# A nanobody against the helix and strand edge of a universal stress protein

The nanobody covered a patch of an Aneurinibacillus universal stress protein where a helix ends, turns through a short loop and continues as a strand. The effects described here were not measured, but computed by evaluating the interface in predicted structures.

Target sequence: MYHHILLAYDGSEHAKRAAEKAAEIADQFKTAVTVVTAYPKSPSHILGAKPITEEEMEAYWEEKATEIADLFLNHGVSFSKVVRAEDPKSLILDTAEELDVDLIILGSRGLSNYARLMLGGVSQAITQHAECDVLVVK

Starting nanobody: QVQLQESGGGLVEAGGSLRLSCLGSGLTFNKNSAGWFRQAPGKEREFVASISAGGDTTNYADSVKGRFTISRDNAKNTVYLQMSSLKPEDTAVYYCAGLGSSYGIVWGQGTQVTVSS

Backbone model:
Amino acid sequence: MYHHILLAYDGSEHAKRAAEKAAEIADQFKTAVTVVTAYPKSPSHILGAKPITEEEMEAYWEEKATEIADLFLNHGVSFSKVVRAEDPKSLILDTAEELDVDLIILGSRGLSNYARLMLGGVSQAITQHAECDVLVVK
Amino acid sequence: QVQLQESGGGLVEAGGSLRLSCLGSGLTFNKNSAGWFRQAPGKEREFVASISAGGDTTNYADSVKGRFTISRDNAKNTVYLQMSSLKPEDTAVYYCAGLGSSYGIVWGQGTQVTVSS
């Protein structure tokens, strides 16, 4: 059925449930998964003696993108990841096109800072603009 | 880049024991979970066991619970599978699994385990 799944992952609870669904589907159909994590270019609020560097920001989001690795490993599902400082809508759509993805899986909402109080703008845009199947996990 | 090399396979009589080793190279091997899978002739690859990076969480397929023990020694970059009470249906190629430099799953070449009756 599917040959390549893209999972959009930002570490939110909705994204974690989306990851569980992606692992189950990929295990059942023996499909590859690409995990896409976009993060902001602006550093987080500076609370200490120095600002967070670009390298520290990248390392944080690299670790965030791999926190679900046990889930995929336990299902025997190969995955790769794309972790970049980029707009999430663009990164998801561009990666899906480049890799010929046939299913995009994402949570209905993202991290609690904003998404809990507003519509999931990323999920809404992906369902409207993707050229492949989209599964939004609540 | 993570590279994996299994060893310790071989021929053993039913009821016997073997210890498989998976030597991982690469800076991230010890920071990530690792696991064992197996594939018998004509069957799909199946999960056997996994272990967390710190070694404090393990998971087992129902078919091996109580007989197999996964462990790791991060100082040696090695993950082990202690197999006991082996049965002919345990005959398979055993593969180590870990995470690569892009954090995808990397497989070893496999080591044959054959259990004679």

Numbering runs sequentially along each chain, without an antibody scheme. Every replacement was in the binder, and each candidate was made from and compared with the baseline, the best design up to that point.

## The helix end, loop and strand

The first candidate combined S50→N in CDR2 with I105→T in CDR3. S50 had hydrogen-bonded to target N74, while I105 had lain against target L73, G76, V77 and S78. The pair was computed to be unfavorable, and no reliable binding pose emerged. Lengthening the serine may have spoiled its bond, or the smaller, polar threonine may have covered the loop poorly.

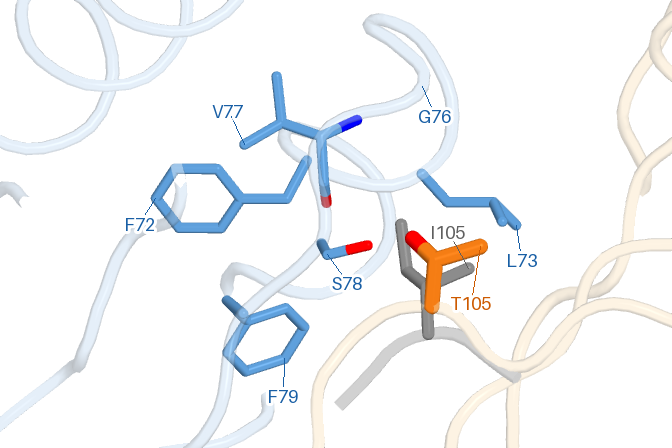
I105→T near target L73 and G76–S78, with the old side chain gray, the new one orange and the target blue. In every panel, a dashed line is a polar contact in that particular model; a bond that most other predictions lack is treated as absent in the text.

Next came S33→Y in CDR1 and Y103→S in CDR3. S33 had formed a hydrogen bond with target D70, and Y103 had rested on target T66, F79 and K81. The result was a predicted loss, with the placement uncertain. Serine probably could not replace the ring's broad contact, though added bulk at 33 might also have mattered.

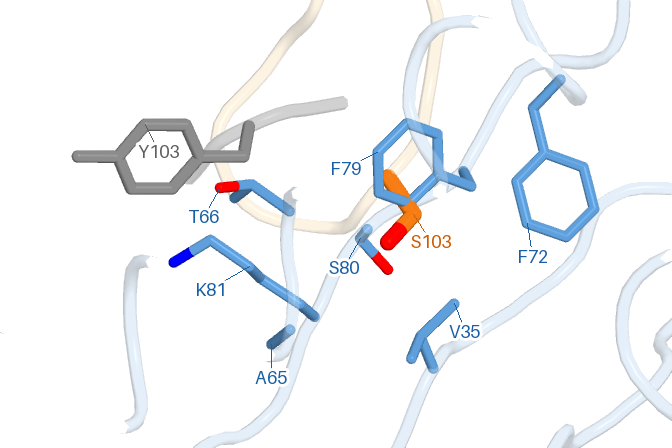
Y103→S near target T66, F79 and K81.

A34→T in CDR1 accompanied G104→R. The alanine had only grazed target L73, whereas the glycine had shared a backbone hydrogen bond with target F79. A large predicted gain made this the baseline. Both new residues made only marginal contact, T34 with target L73 and R104 with target S78, but binder F37 now reached target N74 and binder Y103 reached target A69. The benefit may therefore have come indirectly, through better seating.

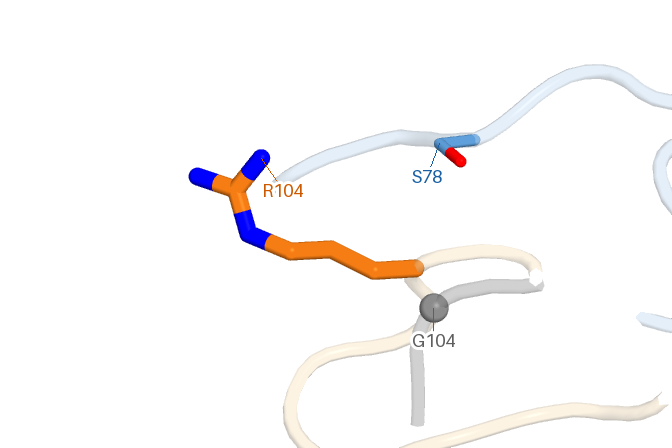
G104→R beside target S78.

S50→H and I105→L altered the partner of target N74 and the isoleucine covering the loop, whose backbone now also bonded to target S78. They were computed to be strongly unfavorable, leaving no dependable pose. Histidine may have been too large for the serine's place.

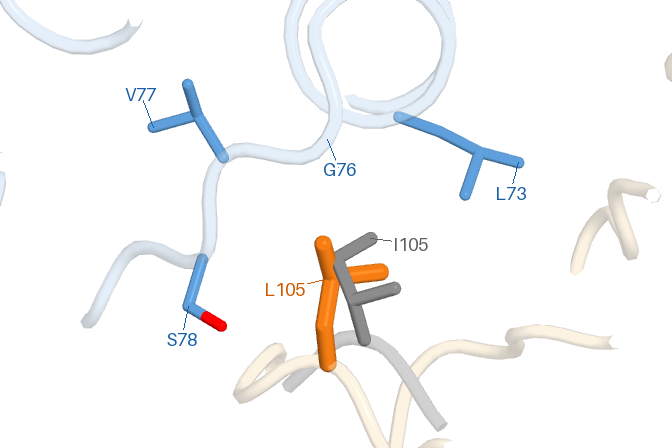
I105→L near target L73 and G76–S78.

I105→L was then paired with S33→K, at the serine bonded to target D70. This gave a predicted loss. K33 formed a salt bridge with D70 and touched target A69, and binder L99 gained contact with target A69 and L73. However, L105 no longer reached L73, binder F37 lost target N74 and H75, and binder W107 lost target G76. The new charge pair apparently did not compensate for looser packing around the loop.

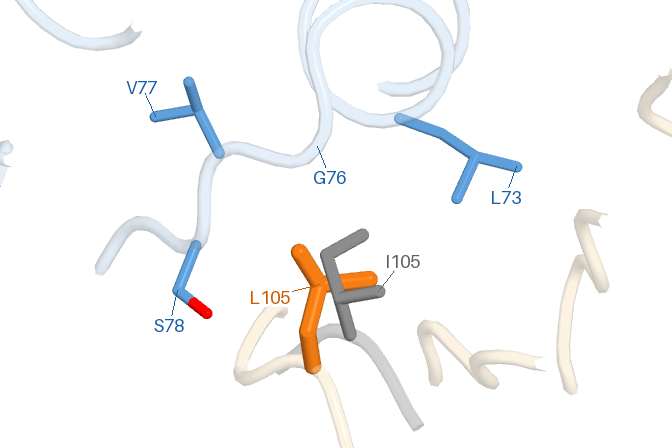
I105→L against target L73, G76, V77 and S78.

## The helix face around target D70 and L73

S33→Y returned with S102→M, replacing the partner of target D70 and a CDR3 serine that skimmed target F79. A large loss was predicted, and the binder could not be placed reliably. Tyrosine may have crowded the helix, although methionine's role was unresolved.

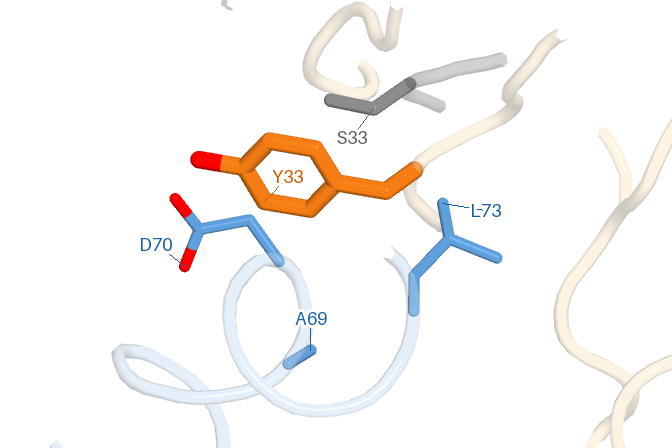
S33→Y near target A69, D70 and L73.

Another candidate carried G35→Y in CDR1, S50→L and S102→V. G35 and S102 had lightly touched target L73 and F79, respectively, and S50 had bonded to target N74. The combination proved strongly unfavorable in the calculation, without a credible pose. Leucine's side chain cannot hydrogen-bond, and there may have been no room for tyrosine.

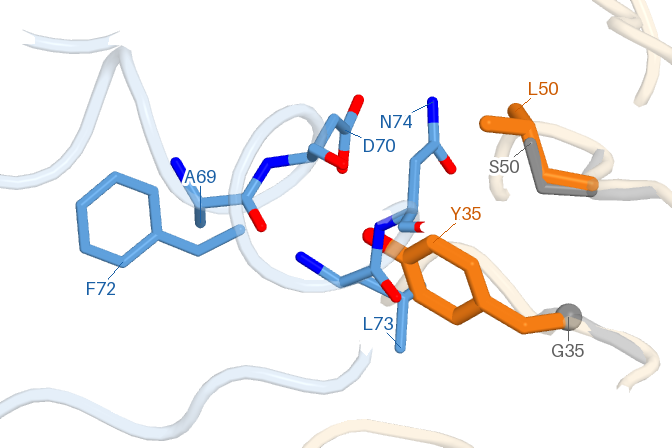
G35→Y and S50→L near target L73 and N74.

S33→M, G35→N and G98→F replaced the serine at target D70 and two glycines, in CDR1 and CDR3, that brushed target L73. The predicted loss was again large and the pose undefined. All three added volume, plausibly where the helix needed clearance.

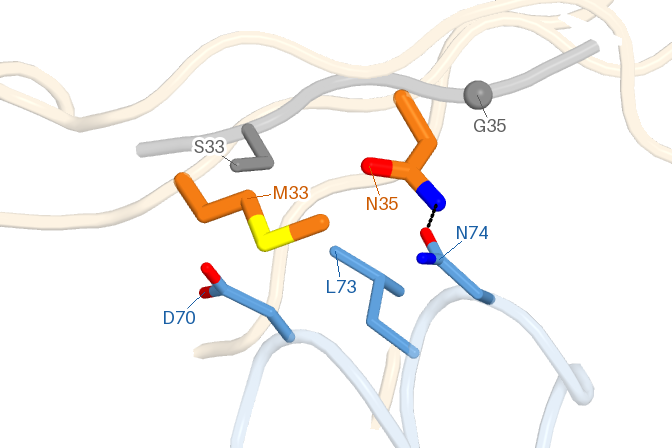
S33→M and G35→N near target D70, L73 and N74.

S33→A removed the hydroxyl bonded to target D70, while L99→I changed a CDR3 residue that had scarcely met target A69. This was computed to be favorable and became the baseline. A33 rested against D70, and I99 packed against target A69 and L73. Isoleucine's branching probably suited this nonpolar patch, and the serine's bond appeared dispensable.

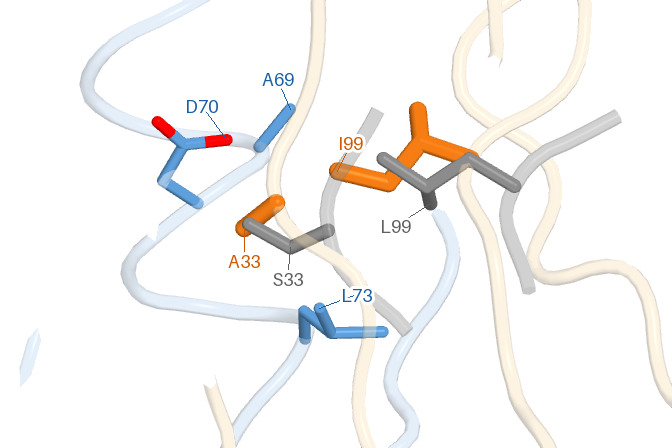
S33→A and L99→I beside target A69, D70 and L73.

G35→Y was next joined by I99→Q and Y103→M. G35 had bordered target L73, and I99 had covered target A69 and L73. Y103 had contacted target A65, A69, F79 and K81, hydrogen-bonding to target E62 and, through its backbone, to F79. A large predicted loss followed, with no trustworthy pose. Crowding at 35, polarity at 99 or removal of the aromatic ring could each have contributed.

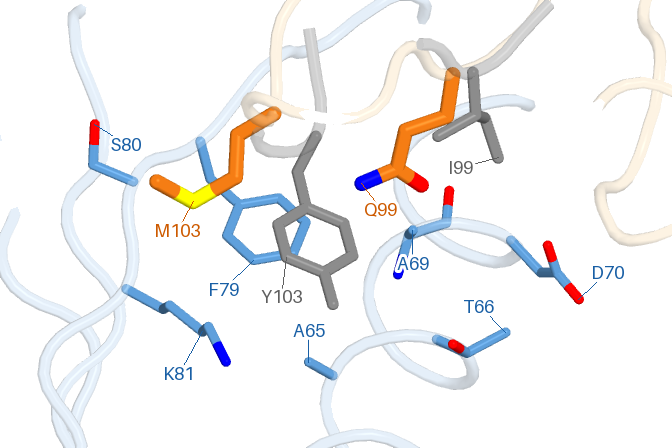
Y103→M and I99→Q near target A65, A69 and F79.

A33→S and T34→A restored two starting residues, alongside R104→Q. A33 had lain against target D70, while T34 and R104 had made slight contact with target L73 and S78, respectively. The computed outcome was essentially unchanged, and the baseline was kept. S33 regained its bond to D70, and the other two remained peripheral. Unless opposing effects cancelled, neither threonine nor arginine was specifically required, and I99 was the likelier source of the preceding gain.

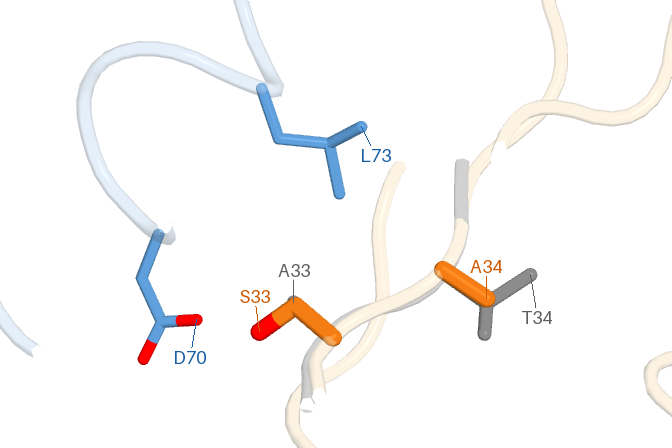
A33→S and T34→A beside target D70 and L73.

G35→P, S50→T and G98→L changed both glycines next to target L73 and the serine bonded to target N74. This set was computed to be markedly unfavorable, and its pose was unresolved. Threonine retained a hydroxyl, but proline may have distorted the backbone or leucine obstructed the helix.

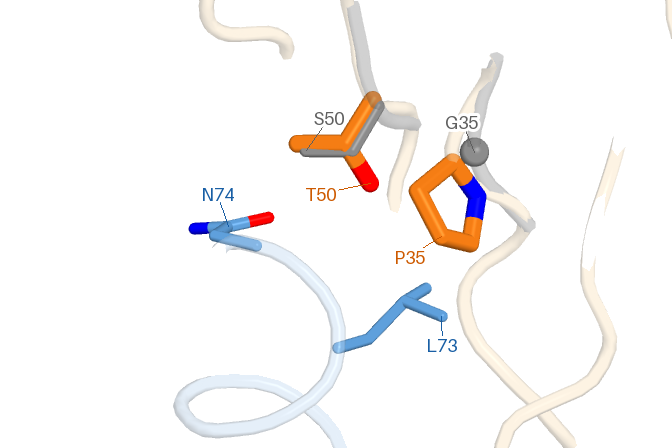
S50→T and G35→P near target L73 and N74.

## CDR1 along the helix

N32→Y, A33→L and G35→I enlarged three CDR1 residues. N32 had grazed target T66, A33 had contacted target D70, and G35 had skirted target L73. The candidate showed a large predicted loss and no convincing placement. Crowding at 33 or 35 would fit the earlier results.

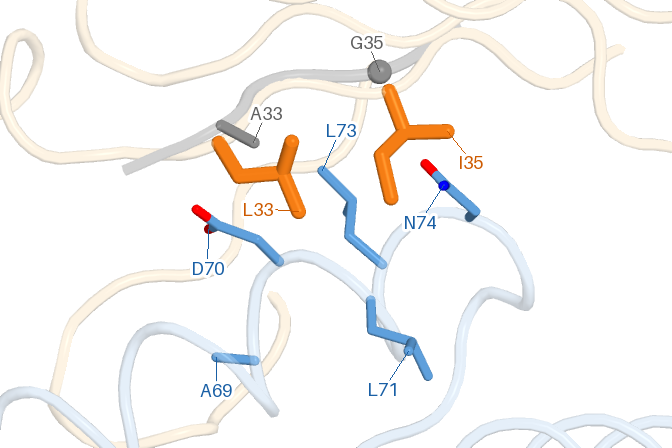
A33→L and G35→I near target D70, L73 and N74.

N32→Y and G35→Y were then combined with R104→S, at residues only marginally touching target T66, L73 and S78, respectively. The prediction was strongly unfavorable, and the pose remained uncertain. Position 35 was the main suspect, since every replacement there had accompanied a large loss, though none was tested alone.

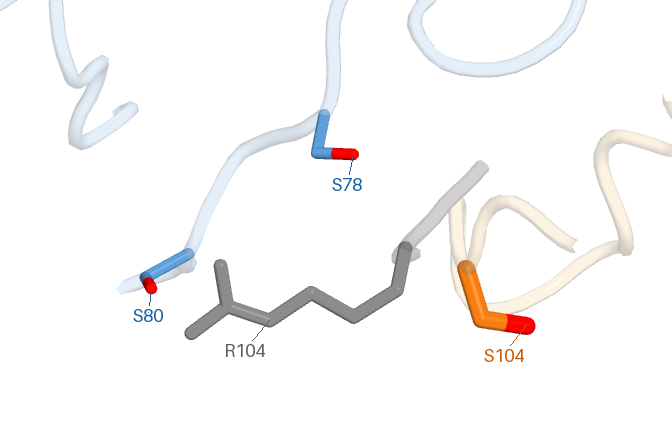
R104→S near target S78 and S80.

N32→Y, at the light contact with target T66, also appeared with D56→G in CDR2 and G100→D in CDR3, where neither residue had made steady contact. The three yielded a predicted gain and were retained. Y32 packed against target T66 and A69, while G56 and D100 still lacked steady partners. Binder K31 formed a salt bridge with target E62, and binder Y103 left target A69 while gaining packing and a hydrogen bond with target W61. Wider coverage of the helix was a plausible cause, though no replacement was isolated.

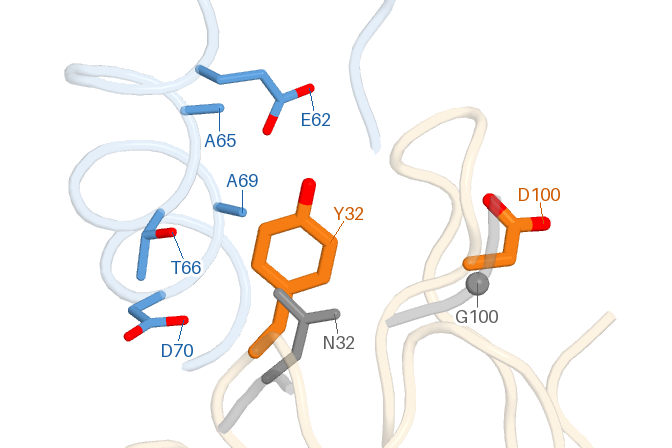
N32→Y and G100→D near target E62, T66 and A69.

## The interface as a whole

That last candidate was the best overall, with a confidently modelled interface and a large predicted gain over the start. It carried N32→Y, S33→A, A34→T, D56→G, L99→I, G100→D and G104→R.

Final nanobody: QVQLQESGGGLVEAGGSLRLSCLGSGLTFNKYATGWFRQAPGKEREFVASISAGGGTTNYADSVKGRFTISRDNAKNTVYLQMSSLKPEDTAVYYCAGIDSSYRIVWGQGTQVTVSS

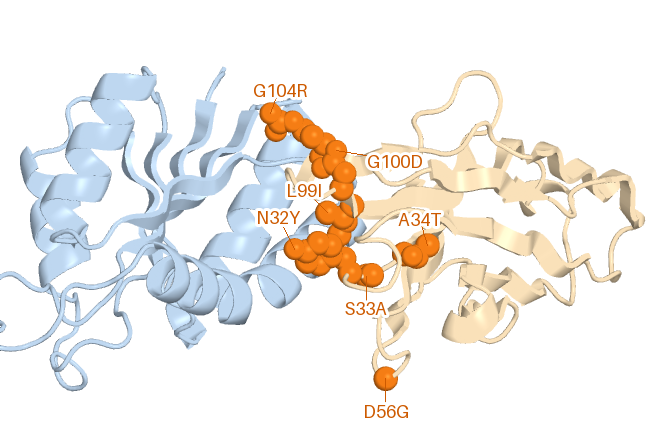
The final complex, with the target pale blue, the binder pale orange and side chains differing from the start as orange spheres.

The predictions favored nonpolar coverage of target A69, L73 and the following loop by isoleucines at binder 99 and 105, supported by framework F37, F47 and W107. They favored tyrosines at binder 32 and 103 along the helix, lysine at 31 opposite target E62, and backbone bonds from binder 103 and 105 to target F79 and S78. Position 104 accommodated arginine or glutamine.

Close to the helix, small residues were preferred: alanine or serine at binder 33 against target D70, serine at 50 for target N74, and glycine at 35 and 98 beside target L73. Although the evidence came from combined replacements, the predictions argued against enlarging these four positions, even to gain a salt bridge, and against giving up the ring at 103 or either isoleucine.